Biochemist: The target is a UPF0033 domain-containing protein from Candidatus Portnoybacteria, possibly a single domain of it: MDPEIIKLNLEGEICPYTLITAIKKSEEIEKDLRAGKKILEILVDHPPVVDNFPTEFQSRGYQVEVKKLGPAKWQVIIKK

The starting minibinder is: SPMSVEEIIEELEEQVEVLEKRGEPRAEKIAKLALEYVKELKENGASKEEIYEIYKKFVRLIVKFVLENN

Here is the predicted structure of the unmutated complex.
């Protein structure tokens, strides 16, 4: 079964609130994330999040992918 | 390192402003200390990589304090 994709748009946000918002969302759906029922896809345009998100979410036991979508646009994928 | 020292300083200045605006005095104080510490490390010739690792630790601490107060 394919996991449900939960999208979170954080364009225009800066650190630390990019991380805080993403952490709160991941905690809201944590049961389904850890069960592989959901994937969290985050859109960001603030360059420091590119390394801050892997650091934070990998420490929480998630797989983290970062895809560059354009000159100042990244997609961060968080999953079990 | 994905950030220059100058970019780290600008980022910390922005974090101080947003934390003040959002009423997070404990986290704001930490961000101000981080800003001063990074400036001192720069003046004392610390490498970009050393400064970036310290910056990342401060960001995690700032996030922790905001989350614990809310």
């Amino acid at each position: 079964m394919d996991p449900e994709i939960i999208k979170l748009n954080l364009e225009g946000e800066i650190c630390p609130y990019t991380l805080i918002t993403a952490i709160k969302k991941s905690e809201e759906i944590e049961k389904d994330l850890r069960a592989g029922k959901k994937i969290l896809e985050i859109l960001v345009d603030h360059p420091p999040v590119v390394d801050n998100f892997p650091t934070e979410f990998q420490s929480r036991g998630y797989q983290v992918e970062v895809k560059k979508l354009g000159p100042a646009k990244w997609q961060v994928i968080i999953k079990k | 390192s994905p950030m220059s020292v100058e970019e780290i300083i600008e980022e910390l200045e922005e974090q101080v402003e947003v934390l003040e605006k959002r009423g997070e005095p404990r986290a704001e104080k930490i961000a101000k200390l981080a800003l001063e510490y990074v400036k001192e490390l720069k003046e004392n010739g610390a490498s970009k990589e050393e400064i970036y690792e310290i910056y990342k630790k401060f960001v995690r601490l700032i996030v922790k304090f905001v989350l614990e107060n809310n």

Where do they meet?

Structural biologist: The binder's first and third helices cover a largely nonpolar target patch running from Ile14 to Ile20. Nearby lie the target's His46 and Pro48 and a polar stretch from Asp51 to Glu56. All structures and binding outcomes here are computer predictions, not measurements.

Biochemist: Pro2, in the binder's opening loop, rests against target Asp51. What does Pro2Asn do to binding?

Structural biologist: Predicted binding is essentially unchanged, so the start remains our working design. The asparagine cannot be placed reliably.

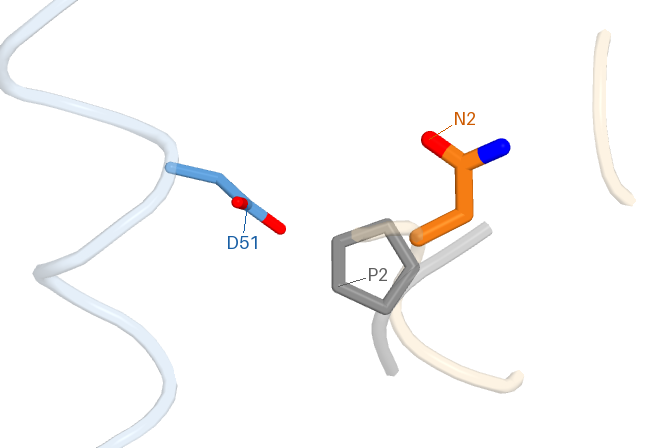
Pro2Asn beside target Asp51, with the old side chain gray, the new one orange and target residues blue. Dashes in these pictures mark polar contacts in a single prediction; the text follows the consensus of the predictions, so the two can differ.

Biochemist: Arg22, in helix 1, forms a salt bridge with target Glu13 and leans on Tyr17. Is Arg22Leu harmful or helpful?

Structural biologist: Harmful, by prediction. Leucine's position is uncertain, but losing the charge pair is a plausible cause.

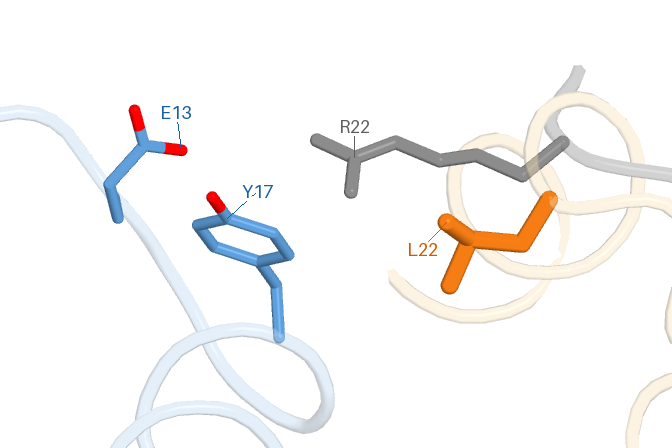
Arg22Leu with target Glu13 and Tyr17.

Biochemist: Val66, in helix 3, touches target Ile20. How would binding shift with Val66Glu?

Structural biologist: It is expected to weaken. The new contacts are unclear, though a carboxylate probably suits that greasy neighbour poorly.

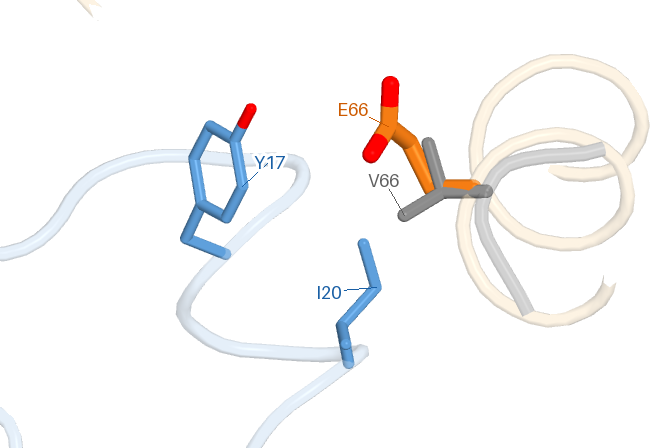
Val66Glu with target Tyr17 and Ile20.

Biochemist: The binder's terminal Asn70 grazes target Lys24. Would Asn70Gln destabilise the complex?

Structural biologist: No, modelled stability stays about level. The longer glutamine lies against that lysine and hydrogen-bonds to it, but a bond at a presumably mobile chain end may be worth little.

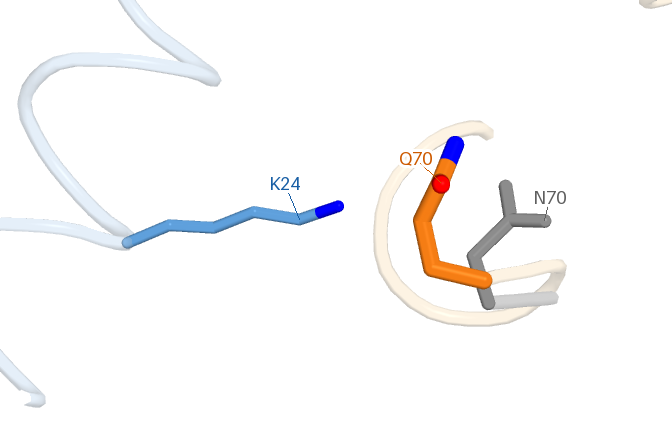
Asn70Gln with target Lys24.

Biochemist: Glu24, in a binder loop, brushes target Tyr17. Which way, if any, would Glu24Asp move binding?

Structural biologist: The prediction stays put. Aspartate hydrogen-bonds to the tyrosine, and binder Glu14 meets target Ile14, without evident benefit.

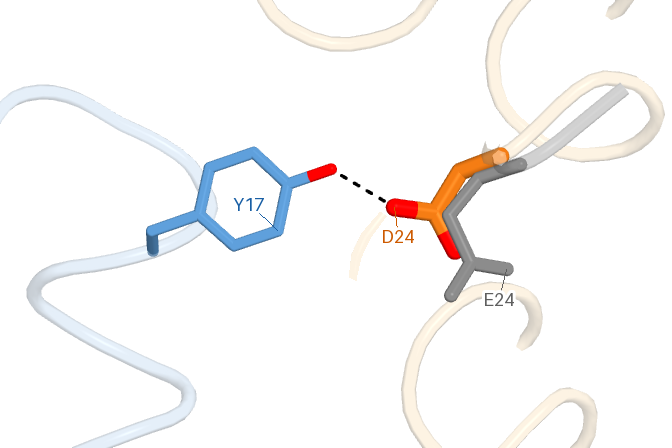
Glu24Asp with target Tyr17.

Biochemist: Ile62, in helix 3, sits against target Pro16. What follows from Ile62Met?

Structural biologist: Little change in computed binding. Methionine keeps that contact. Binder Glu14 reaches target Ile14 and binder Gln15 bonds to the target's Cys15 backbone, while binder Glu11 and Val18 leave target Pro48 and Ile14, respectively. Gains and losses may cancel.

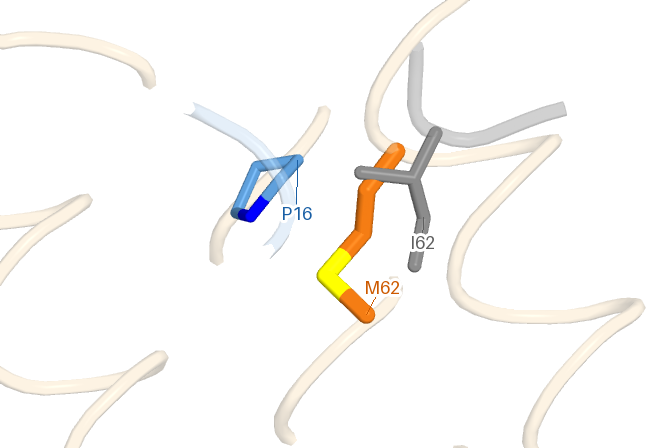
Ile62Met with target Pro16.

Biochemist: Leu67, in helix 3, contacts target Ile20, Ile23 and Lys24. Does Leu67Arg help or harm?

Structural biologist: Neither; it is predicted to be roughly neutral. With no dependable placement for the arginine, contacts cannot explain this tolerance.

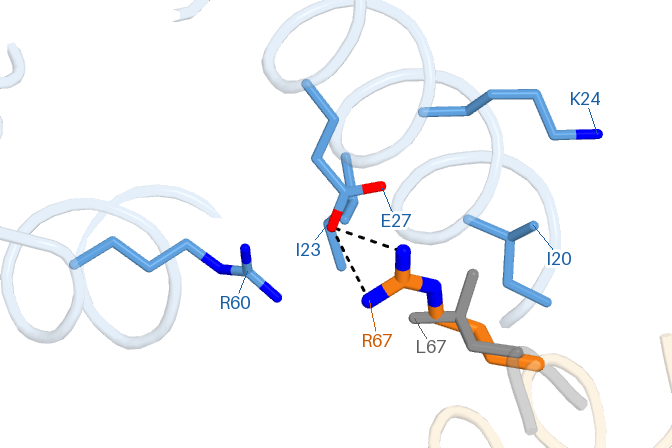
Leu67Arg with target Ile20, Ile23, Lys24, Glu27 and Arg60.

Biochemist: Glu11, in helix 1, hydrogen-bonds to target His46 and lies against it and Pro48. How would binding respond to Glu11His?

Structural biologist: No real shift is expected. Histidine retains only the Pro48 contact. Binder Glu14 takes over bonding to target His46, while binder Met3 loses target Pro48, perhaps an even trade.

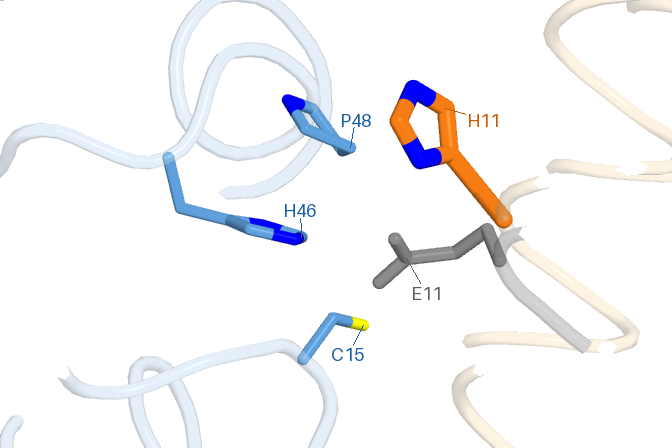
Glu11His with target Cys15, His46 and Pro48.

Biochemist: Would replacing that same glutamate through Glu11Ser destabilise the complex?

Structural biologist: No, the modelled complex is stabilised, and this mutant becomes the working design. Serine only skims target Pro48, and binder Glu14 again bonds to target His46. Histidine allowed that too, so serine's advantage may be its small size, permitting the handover without dislodging binder Met3.

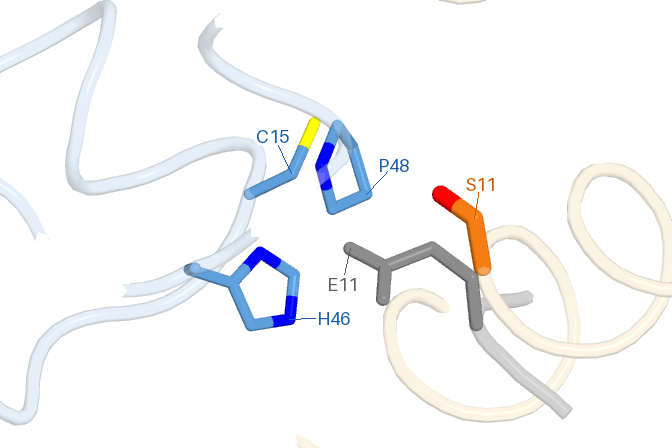
Glu11Ser with target Cys15, His46 and Pro48.

Biochemist: Lys56, in helix 3, scarcely reaches target Thr55. In what direction, if any, would Lys56His move binding?

Structural biologist: Upward, in the prediction, and the mutation is kept. Histidine nestles against target Asp51, Asn52 and Thr55, hydrogen-bonding to Asn52. The binder's Met3 backbone also bonds to target Asp51, though binder Leu67 loses target Ile23. A compact polar ring seems to fit this surface better than a flexible lysine.

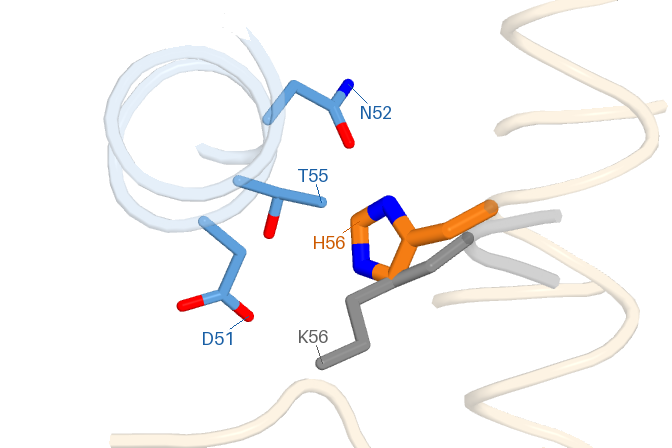
Lys56His with target Asp51, Asn52 and Thr55.

Biochemist: Gln15, in helix 1, covers target Cys15 and Pro16. What consequence does Gln15Ala have?

Structural biologist: Computed binding becomes weaker. Alanine hardly reaches either residue, probably leaving a gap that glutamine fills.

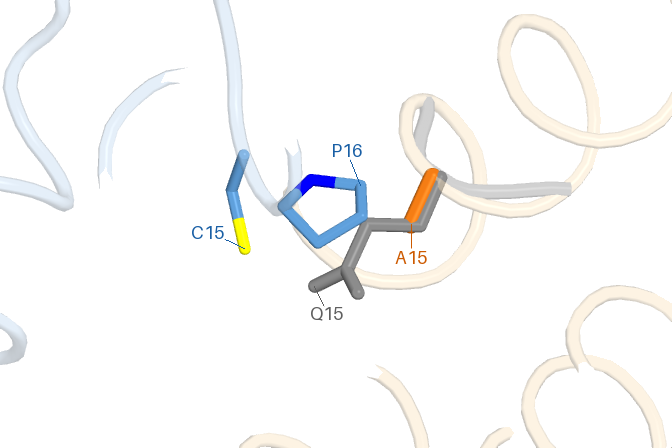
Gln15Ala with target Cys15 and Pro16.

Biochemist: Glu14, in helix 1, now hydrogen-bonds to target His46. Is Glu14His helpful or harmful?

Structural biologist: It is predicted to be harmful. Histidine loses the bond and merely grazes target Ile14, suggesting that the carboxylate is a useful partner for target His46.

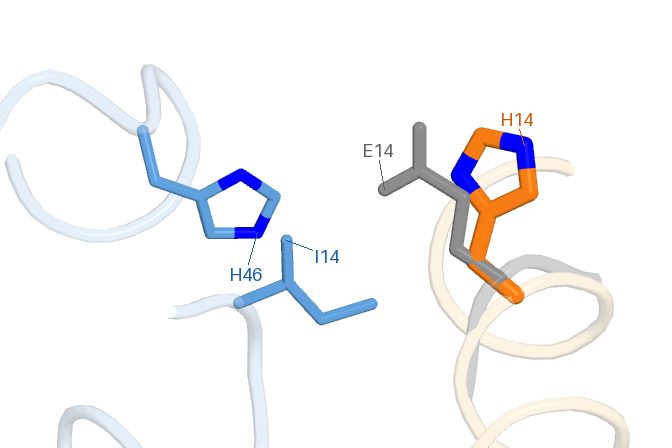
Glu14His with target Ile14 and His46.

Biochemist: Binder Pro2 now only brushes target Asp51. How would binding shift if the current working design took on Pro2Asn?

Structural biologist: It is predicted to strengthen greatly, so Asn2 joins Ser11 and His56. The binder's Asn2 backbone and Ser1 hydrogen-bond to target Asp51, replacing the bond from binder Met3. Binder Tyr52 gains bonds to the target's Asp51 backbone and Thr55. Unlike proline, asparagine has a backbone NH to donate. Since the same mutation is neutral in the starting design, the intervening changes probably position the loop to use it.

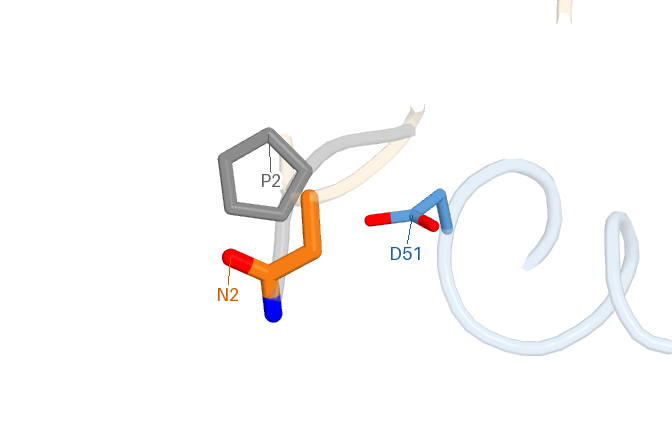
Pro2Asn with target Asp51.

Biochemist: Arg60, in helix 3, lies along target Glu56, forms a salt bridge with it and hydrogen-bonds to Ser59. Would Arg60Lys destabilise the complex?

Structural biologist: Yes, that is the prediction. Lysine keeps the salt bridge but loses the rest. Although binder Tyr52 gains a bond to target Asn52 and binder His56 settles against target Glu56, charge alone apparently cannot replace arginine's broad guanidinium group.

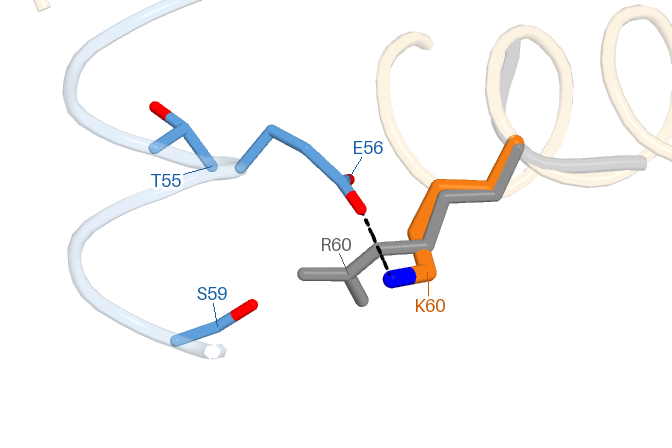
Arg60Lys with target Thr55, Glu56 and Ser59.

Biochemist: Back to binder Val66, against target Ile20. Which way, if any, would Val66Ile move binding?

Structural biologist: Modelled binding holds steady, so valine stays. Isoleucine makes the same contact; considering the glutamate mutant, nonpolar character seems to matter more than exact size.

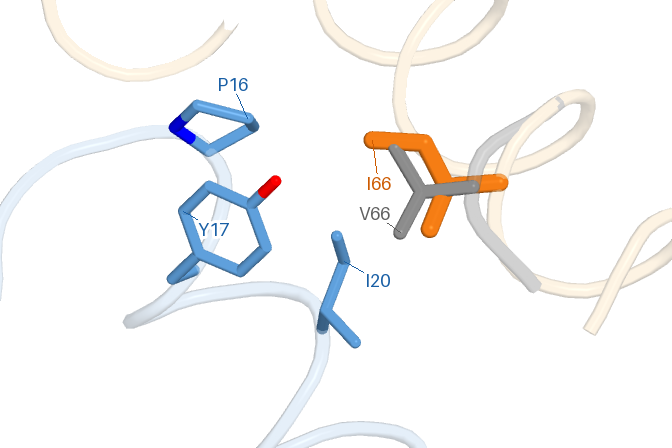
Val66Ile with target Pro16, Tyr17 and Ile20.

Biochemist: Tyr52, in helix 3, rests on target Asp51 and Thr55 and hydrogen-bonds to both. What does Tyr52Gly do?

Structural biologist: Predicted binding weakens. Glycine makes no lasting contact, and binder His56 trades a bond to target Glu56 for one to Asn52 and contact with Asp51. Losing the ring and hydroxyl is the likely cost, and glycine may also loosen the helix.

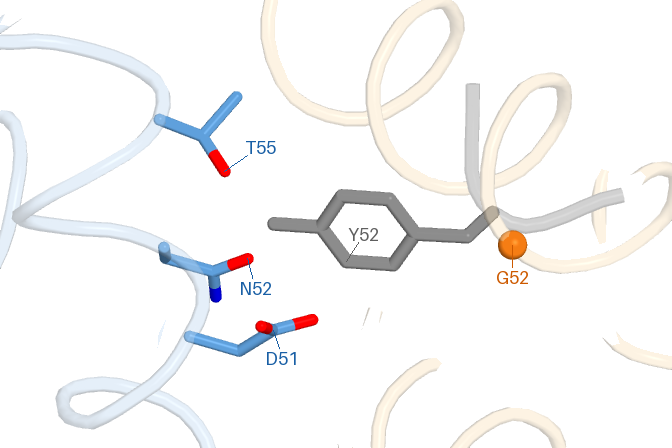
Tyr52Gly with target Asp51, Asn52 and Thr55.

Biochemist: Leu19, in helix 1, presses against target Pro16 and Tyr17. Does Leu19Ile harm or help?

Structural biologist: It harms the computed binding. Isoleucine touches the same residues, so the contacts offer no explanation. Branching nearer the backbone might fit less comfortably.

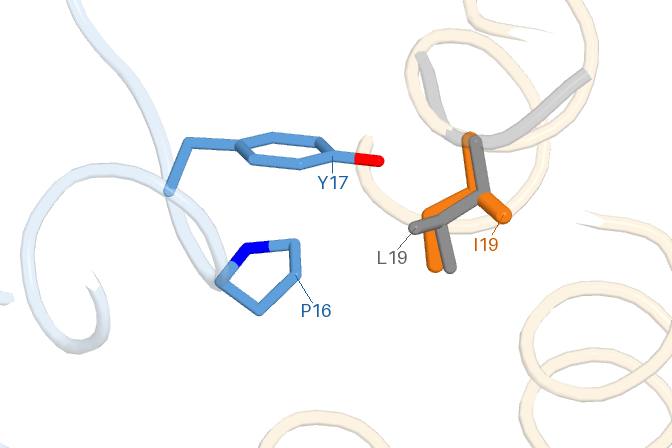
Leu19Ile with target Pro16 and Tyr17.

Biochemist: Val18, in helix 1, meets target Ile14 and Tyr17. How would binding shift with Val18Arg?

Structural biologist: It is expected to weaken. Arginine keeps both contacts and adds a salt bridge to target Glu13, so the cause is not obvious. It may pay for shedding water or for sitting near binder Arg22.

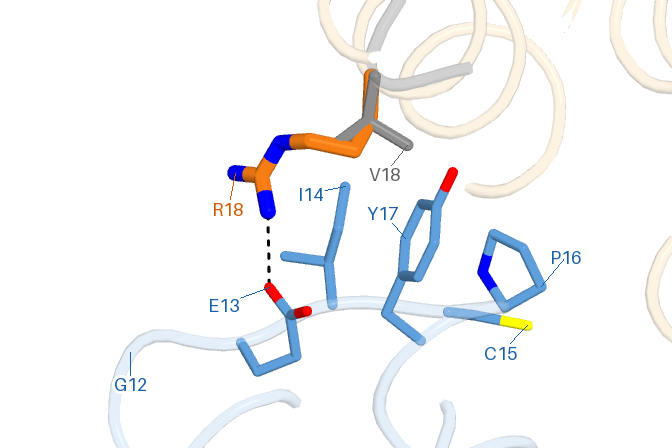
Val18Arg with target residues Gly12 through Tyr17.

Biochemist: Which design comes out best overall?

Structural biologist: The one carrying Pro2Asn, Glu11Ser and Lys56His, predicted to bind far better than the start through a confidently modelled interface: SNMSVEEIIESLEEQVEVLEKRGEPRAEKIAKLALEYVKELKENGASKEEIYEIYHKFVRLIVKFVLENN

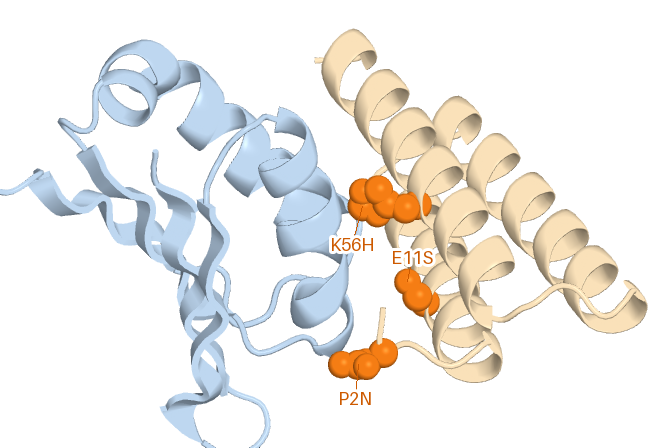
The final complex, with the target pale blue, the binder pale orange and side chains that differ from the start as orange spheres.

Biochemist: So what does this target want from a binder?

Structural biologist: The predictions favor snug packing over the nonpolar patch, with well-matched polar partners around it. Binder Gln15, Val18, Leu19 and Val66 cover the target's Ile14 to Ile20 region, with isoleucine also acceptable at 66. Binder Arg22 and Arg60 pair with target Glu13 and Glu56, and binder Glu14 with target His46, alongside a small serine at binder position 11. Against the target's Asp51 to Glu56 stretch, they favor binder Tyr52 and His56 and, with Ser11 and His56 in place, an asparagine offering its backbone at position 2.

They disfavor trimming binder positions 15 or 52, putting arginine at 18 or glutamate at 66, and removing the charged partners at 14 or 22. Even the conservative Leu19Ile and Arg60Lys lower predicted binding, and an added hydrogen bond or salt bridge does not by itself promise a gain.